The site on this bacterial DUF3387 domain-containing protein posed an awkward chemical problem. It was a mostly helical surface, with a small hydrophobic patch set among arginines and lysines. A minibinder had to cover that patch while accommodating long, flexible, positively charged side chains that were already comfortable in water.

The target sequence was: MARDIRESHRRGEEEGLSQEEIAFYDALAENESAVEIMRDESLRVIAHELLNSLKKNVTVDWSKRESARARMRVLVKKILRKYGYPPDMQDAAVQAVLRQAEELSAQWAS

The starting binder was: SPSYSPAEKARFRRVGLDLLSDAEEFLREKEERKGEEGEEEEEDDREFVRMLRTSARAALEAAASSQ

The predicted pose of the binder on its target:
């Protein structure tokens, strides 16, 4: 019993998302209905893909430039559709992800 | 060559049409912003649209594949 609890906790830490991936995961999970529909594994995959795709594609001050922000919006929607994120919840999720990307990308520019 | 079910073909067509719609909407919004961006932004926008259209073509070709 105690060994199983300790090992489960340790496995969770080893299999956990990076802090940046957690930020995107939390953005995807803001909609409780999406969390009820999506498997945790799928949300983790989406968070990973968002981090990699957005980090590759952001530019300095992207959130202040309409064209760059529009490109990021499309990339996020593409990933959400690819992994089956509920269509009626996608617009809200896109906005949450872009807010998180704005906060994180300030660190990427350093 | 891959053999896709009718349901899989429908999904590929939807993906392709969505990507084409994304490209057209992006270009429409860009036209509304005409004059607000520099030459480097124009090249990035062109490459982005090309990427969307290339991906859409691949999906639509998969949807249209027979056998």
């Amino acid at each position: 019993m105690a060994r199983d609890i300790r090992e489960s906790h340790r496995r969770g830490e080893e299999e956990g998302l990076s802090q940046e991936e957690i930020a995107f995961y939390d953005a995807l999970a803001e909609n409780e209905s999406a969390v009820e529909i999506m498997r945790d594994e799928s949300l983790r995959v989406i968070a990973h893909e968002l981090l990699n795709s957005l980090k590759k594609n952001v530019t300095v001050d992207w959130s202040k430039r309409e064209s760059a922000r529009a490109r990021m919006r499309v990339l996020v929607k593409k990933i959400l559709r690819k992994y089956g994120y509920p269509p009626d919840m996608q617009d809200a999720a896109v906005q949450a992800v872009l807010r998180q990307a704005e906060e994180l990308s300030a660190q990427w520019a350093s | 060559s891959p053999s896709y079910s009718p349901a899989e073909k429908a999904r590929f067509r939807r993906v392709g049409l969505d990507l084409l719609s994304d490209a057209e909407e992006f270009l429409r919004e860009k036209e509304e912003r005409k004059g607000e961006e520099g030459e480097e932004e124009e090249e990035d926008d062109r490459e982005f649209v090309r990427m969307l259209r290339t991906s859409a073509r691949a999906a639509l070709e998969a949807a249209a594949s027979s056998q």

The structures and outcomes described here were computed, so they are plausible predictions that no measurement has verified.

The starting binder laid two helices across the site. Its F26, F48 and L52 covered the target's A70, R71, V74 and L75, while its L19 rested against target K78. Around them, binder D18 and D22 paired with target R81, binder E29 with target R73, and binder E41, D44 and D45 with target R71. Each round mutated the running best, initially this design.

## Round 1: positions 45 and 48

The variant with D to H at position 45 and F to V at position 48 was compared with the running best, and its predicted binding was far worse. Binder D45 had hydrogen-bonded to target S67 and paired with R71, while F48 had covered target R71, V74 and L75. No reliable bound arrangement emerged. Losing both a charge and a large ring probably undermined the centre of the interface, though their shares could not be separated.

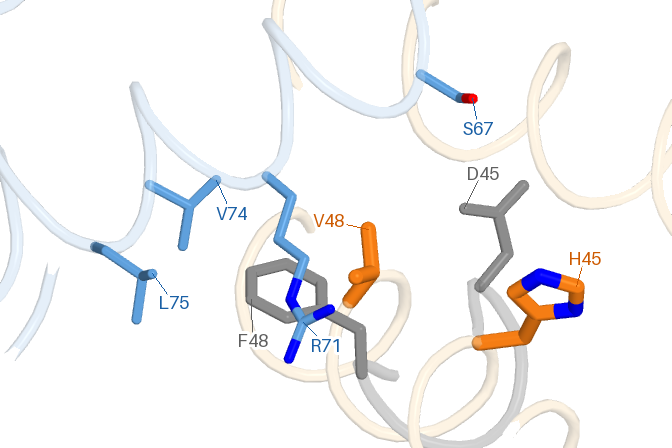
D to H at position 45 and F to V at position 48, with old side chains in gray, new ones in orange, and target S67, R71, V74 and L75 in blue. The close-ups each come from a single predicted structure, whose polar contacts are dashed; the discussion ignores those that don't recur across predictions.

## Round 2: positions 26 and 48

After F to I at position 26 and F to P at position 48, predicted affinity was greatly reduced. The two rings had spanned target A70, R71, V74 and L75, and the variant could not be placed with confidence. Proline, lacking a backbone amide hydrogen, may also have disrupted the binder's second helix.

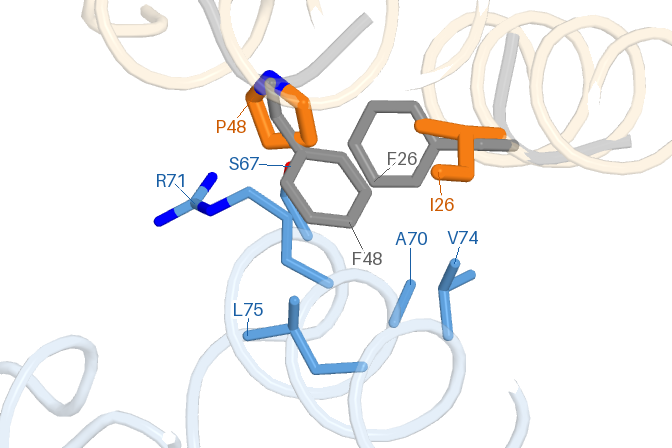
F to I at position 26 and F to P at position 48, overlaid on the earlier pose beside target A70, R71, V74 and L75.

## Round 3: positions 47 and 55

Applied to the running best, E to K at position 47 and S to E at position 55 were predicted to favor binding. Neither original residue had touched the target consistently, nor did K47, but E55 formed a salt bridge with target K78. That new pair was the likeliest explanation, although an indirect contribution from K47 remained possible. Both mutations were carried forward.

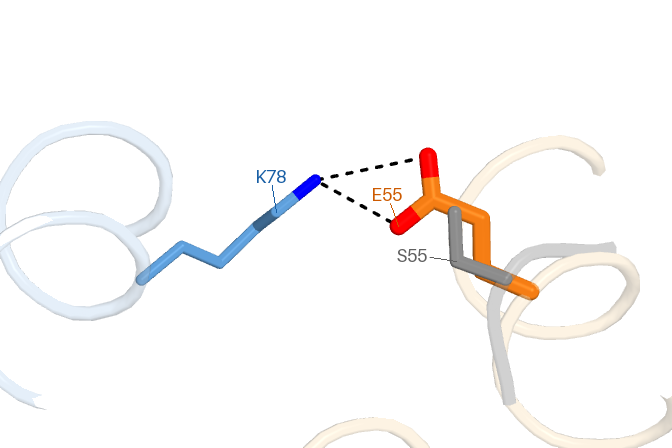
S to E at position 55, with target K78.

## Round 4: positions 19 and 29

L to I at position 19 with E to F at position 29 appeared to leave modelled binding about the same. Binder I19 lay against target K78 as leucine had. F29 exchanged the salt bridge to target R73 for packing on E66, S67 and A70. Nearby, target S67 lost hydrogen bonds from binder R33 and D45 but gained one from K30, and binder L52 and E55 settled against target K78. Gains and losses may have cancelled, and neither mutation was kept.

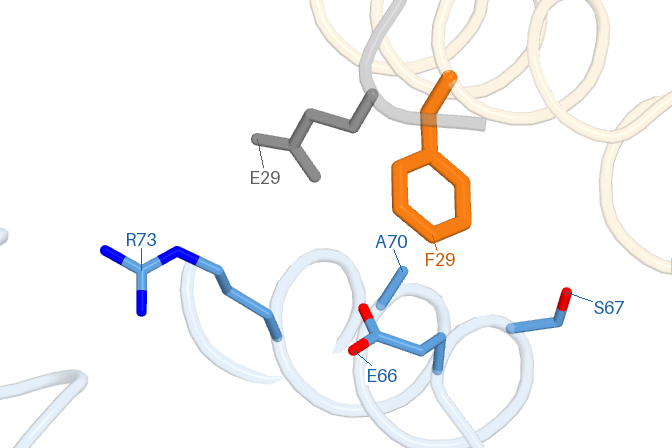
E to F at position 29, with target E66, S67, A70 and R73.

## Round 5: positions 19 and 45

With L to Q at position 19 and D to L at position 45, the binder was expected to be far looser than the running best. Binder L19 had leaned on target K78, and D45 had engaged target S67 and R71. The variant had no trustworthy pose to inspect. Plausibly, glutamine suited the lysine's hydrocarbon stem poorly, or leucine left the polar partners unsatisfied.

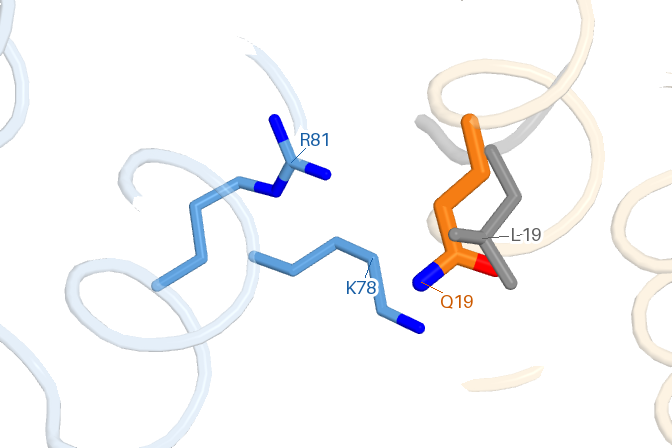
L to Q at position 19, superimposed on the earlier pose with target K78 and R81.

## Round 6: position 41

When E to V at position 41 was assessed, the binder was predicted to perform like the running best. In that design, E41 touched target S67, hydrogen-bonded to the A68 backbone and paired with R71. Valine made no lasting contact, and binder R33 lost its packing on target S67. The contacts did not explain why this cost so little, and the glutamate was retained.

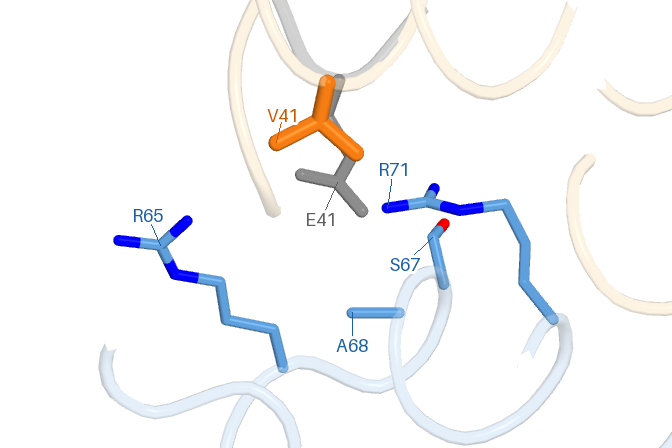
E to V at position 41, with target R65, S67, A68 and R71.

## Round 7: positions 29 and 55

The variant carrying E to W at position 29 and E to Y at position 55 was judged far worse in computed binding. The glutamates had paired with target R73 and K78, respectively, and no convincing complex formed without them. Since an aromatic residue at 29 had been tolerated in round 4, suspicion fell on tryptophan's extra bulk, the change at 55, or both.

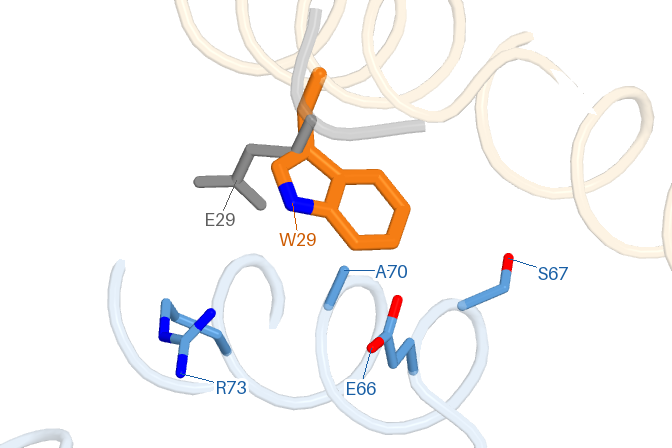
E to W at position 29, with target E66, S67, A70 and R73.

## Round 8: positions 26 and 41

Following F to W at position 26 and E to F at position 41, predicted affinity dropped sharply. Binder F26 had sat on target A70 and R71, and E41 had reached target S67, A68 and R71. The variant's placement was uncertain. Valine had shown that E41 was dispensable, so the trouble more likely lay in fitting a larger ring at either position.

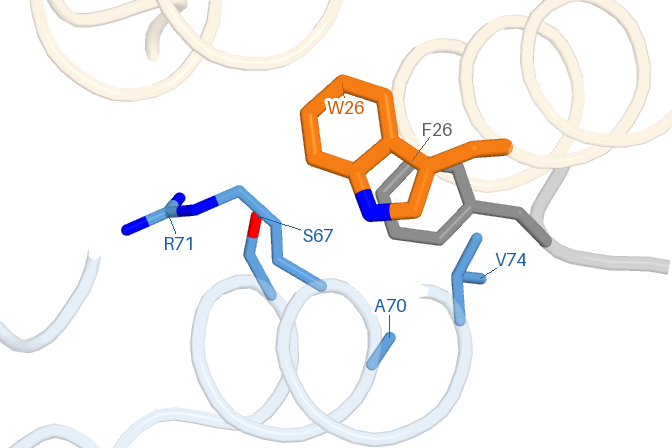
F to W at position 26, with target S67, A70, R71 and V74.

## Round 9: positions 18 and 55

Introduced into the running best, D to E at position 18 and E to T at position 55 disfavored modelled binding. Binder E18 preserved the aspartate's packing and salt bridge with target R81, whereas T55 lost the link to target K78. Binder D44 gained a salt bridge with target R71, apparently without making up the difference. The missing acid at 55 was the simpler explanation, though it was not tested alone.

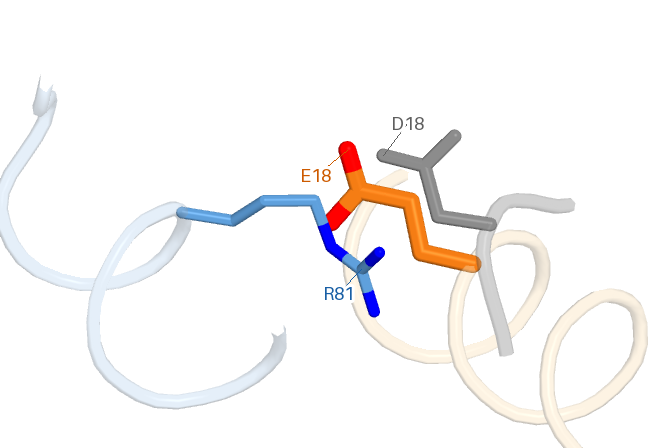
D to E at position 18, with target R81.

## Round 10: position 25

E to R at position 25 appeared to have no real effect on predicted binding. Neither side chain engaged the target steadily from this spot on the first helix, which probably explained why even a charge reversal was tolerated. The mutation was not kept.

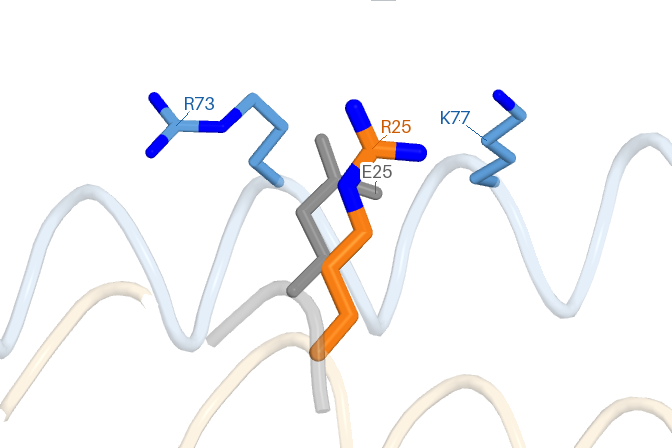
E to R at position 25, with target R73 and K77.

## Round 11: positions 11 and 15

With R to W at position 11 and V to R at position 15, the binder was predicted to be tighter than the running best. Neither of these first-helix positions had made a stable contact before. W11 now lay against target K82, where a broad indole ring could cover the lysine's methylene groups. R15 came close to target K78, a normally unfavorable meeting of like charges. The new packing may have outweighed that repulsion, but the gain belonged to the pair, and both were carried forward.

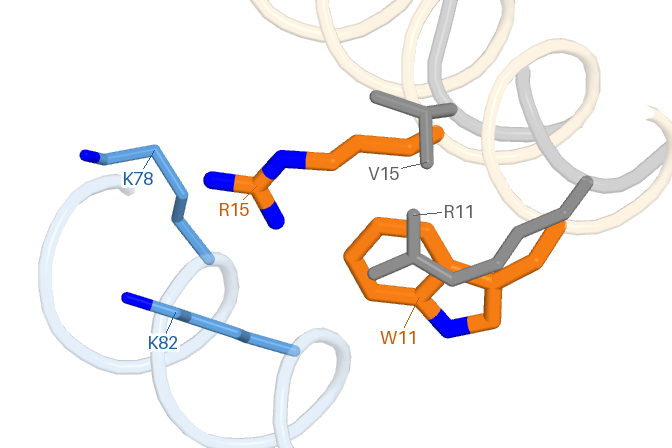
R to W at position 11 and V to R at position 15, with target K78 and K82.

## Round 12: position 55

Assessed with E to K at position 55, the binder fell far short of the running best in predicted binding. E55 had paired with target K78, and the lysine variant found no dependable pose. This single mutation probably turned attraction into repulsion, consistent with the poorer results whenever this acid had been replaced.

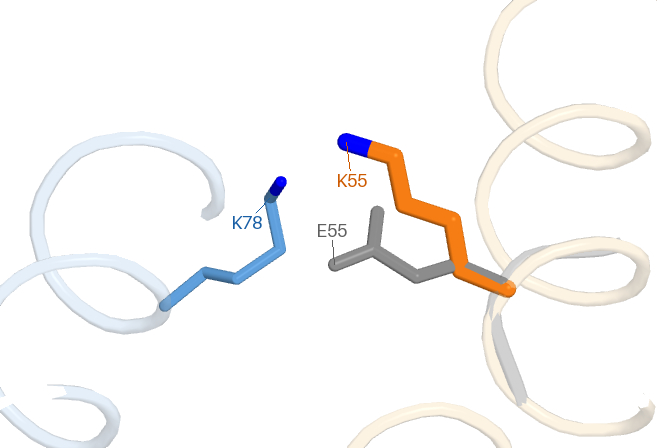
E to K at position 55, overlaid on the earlier pose with target K78.

## Round 13: position 41

The variant with E to D at position 41 was set against the running best, and its predicted binding was better. In the running best, E41 paired with target R65 and R71, touched S67 and hydrogen-bonded to the A68 backbone. Aspartate kept all but that hydrogen bond, and binder D44 gained packing against target R71. Because valine had been neutral here, charge alone seemed an insufficient explanation; the shorter acid may have let this cluster fit more snugly. The mutation was carried forward.

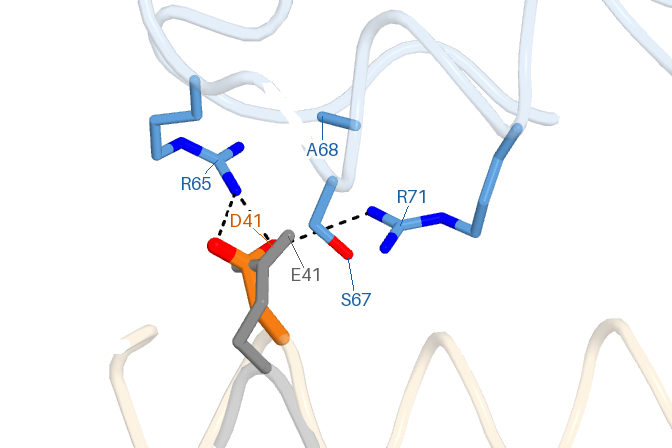
E to D at position 41, with target R65, S67, A68 and R71.

## Round 14: positions 15 and 26

After R to K at position 15 and F to T at position 26, computed affinity was much reduced. Binder R15, still near target K78, had by now also packed against K82, while F26 covered target A70 and R71. The variant could not be positioned reliably. Lysine preserved the charge at 15, making the exchange of a ring for small, polar threonine the likelier cause.

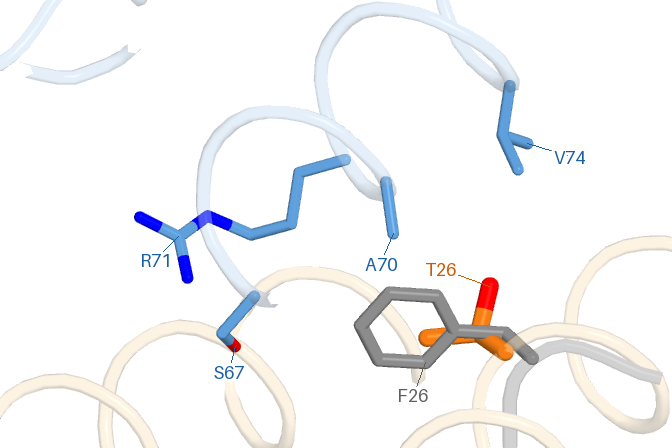
F to T at position 26, superimposed on the earlier pose with target S67, A70, R71 and V74.

## Round 15: positions 37 and 41

Applied together, E to Q at position 37 and D to Y at position 41 were predicted to disfavor binding. In the binder's loop, Q37 lost the glutamate's contact with target S67. Y41 packed against and hydrogen-bonded to target R65 but gave up the salt bridges to R65 and R71 and the contact with S67. Binder D44 also lost its packing on target R71. The pair seemed to undo the close fit reached with aspartate.

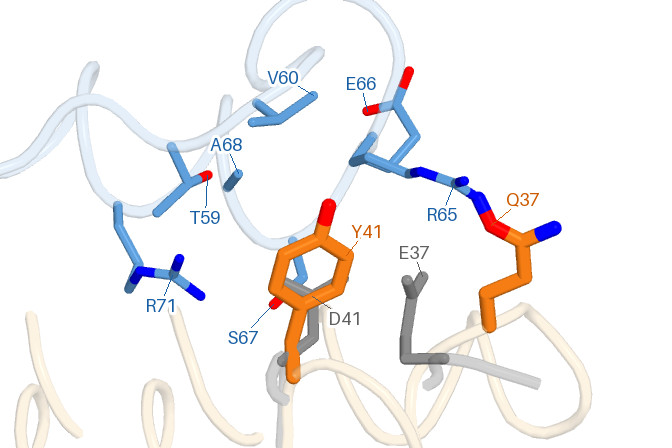
E to Q at position 37 and D to Y at position 41, with target residues including R65, S67 and R71.

## Round 16: positions 22 and 38

D to E at position 22 with G to D at position 38 appeared to impair modelled binding severely. Binder D22 had touched target V74 and paired with R81, while G38 had no regular partner. With no credible pose, the cause stayed open. The longer acid may have fitted poorly, or the loop may have needed glycine's backbone freedom.

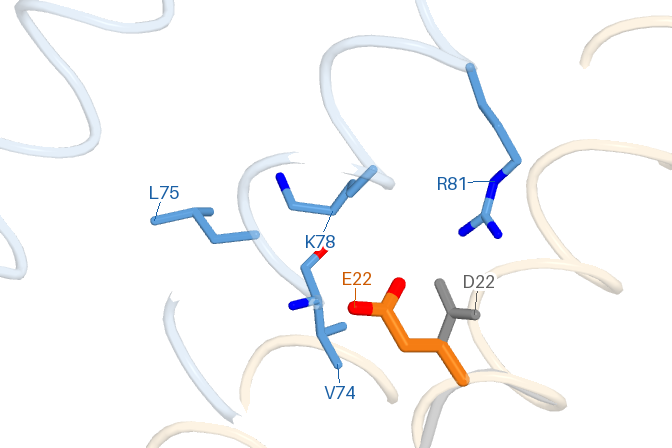
D to E at position 22, overlaid on the earlier pose with target V74, L75, K78 and R81.

## Round 17: positions 22 and 26

With D to Q at position 22 and F to D at position 26, the binder was expected to be much looser than the running best. No well-defined complex emerged. Glutamine removed the charge that had paired with target R81, and aspartate put a carboxylate where a ring had covered target A70 and R71. Either could have been costly, since even on a basic surface an acid is a poor substitute for nonpolar packing.

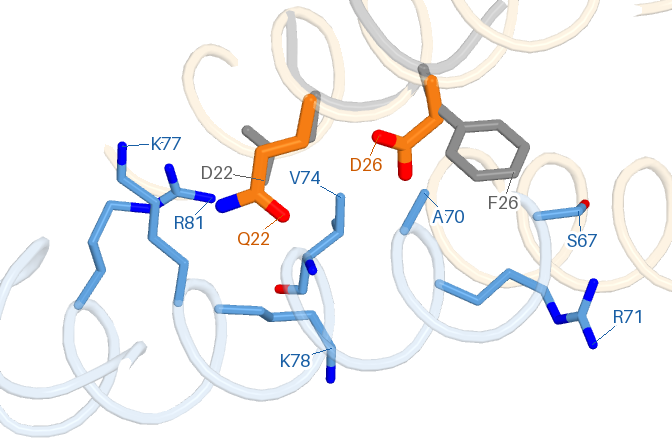
D to Q at position 22 and F to D at position 26, laid onto the earlier pose with target A70, R71, V74 and R81.

## The final design and what the target wants

The overall best was the design from round 13, predicted to bind far better than the start. It carried R to W at position 11, V to R at position 15, E to D at position 41, E to K at position 47 and S to E at position 55.

Its sequence was: SPSYSPAEKAWFRRRGLDLLSDAEEFLREKEERKGEEGEEDEEDDRKFVRMLRTEARAALEAAASSQ

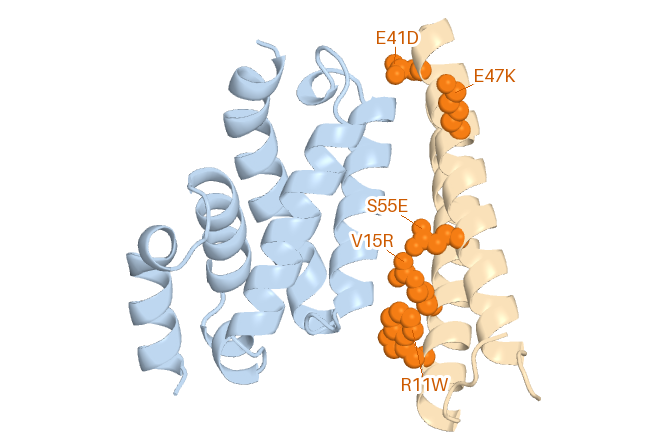
The whole final complex, with the target in pale blue, the binder in pale orange and side chains that differ from the start as orange spheres.

The predictions favored a hydrophobic centre, with binder F26 and F48 over target A70, R71, V74 and L75, flanked by binder L19 and L52. Around it they favored acids facing particular target bases: D18 and D22 at R81, E55 at K78, a short D41 at R65 and R71, and D44 and D45 at R71. Binder W11 and R15, favored as a pair, extended the interface to target K82. Binder position 25 tolerated charge reversal, and 29 accepted phenylalanine alongside isoleucine at 19.

The clearest thing to avoid was a positive charge at binder position 55. Every variant that replaced binder F26, F48, D22 or D45, or put an aromatic ring at 41, was also predicted to bind worse, although each carried a second mutation. On balance, the predictions favored leaving the aromatic centre intact and building at its edges, with side chains matched in charge and reach to the target's lysines and arginines.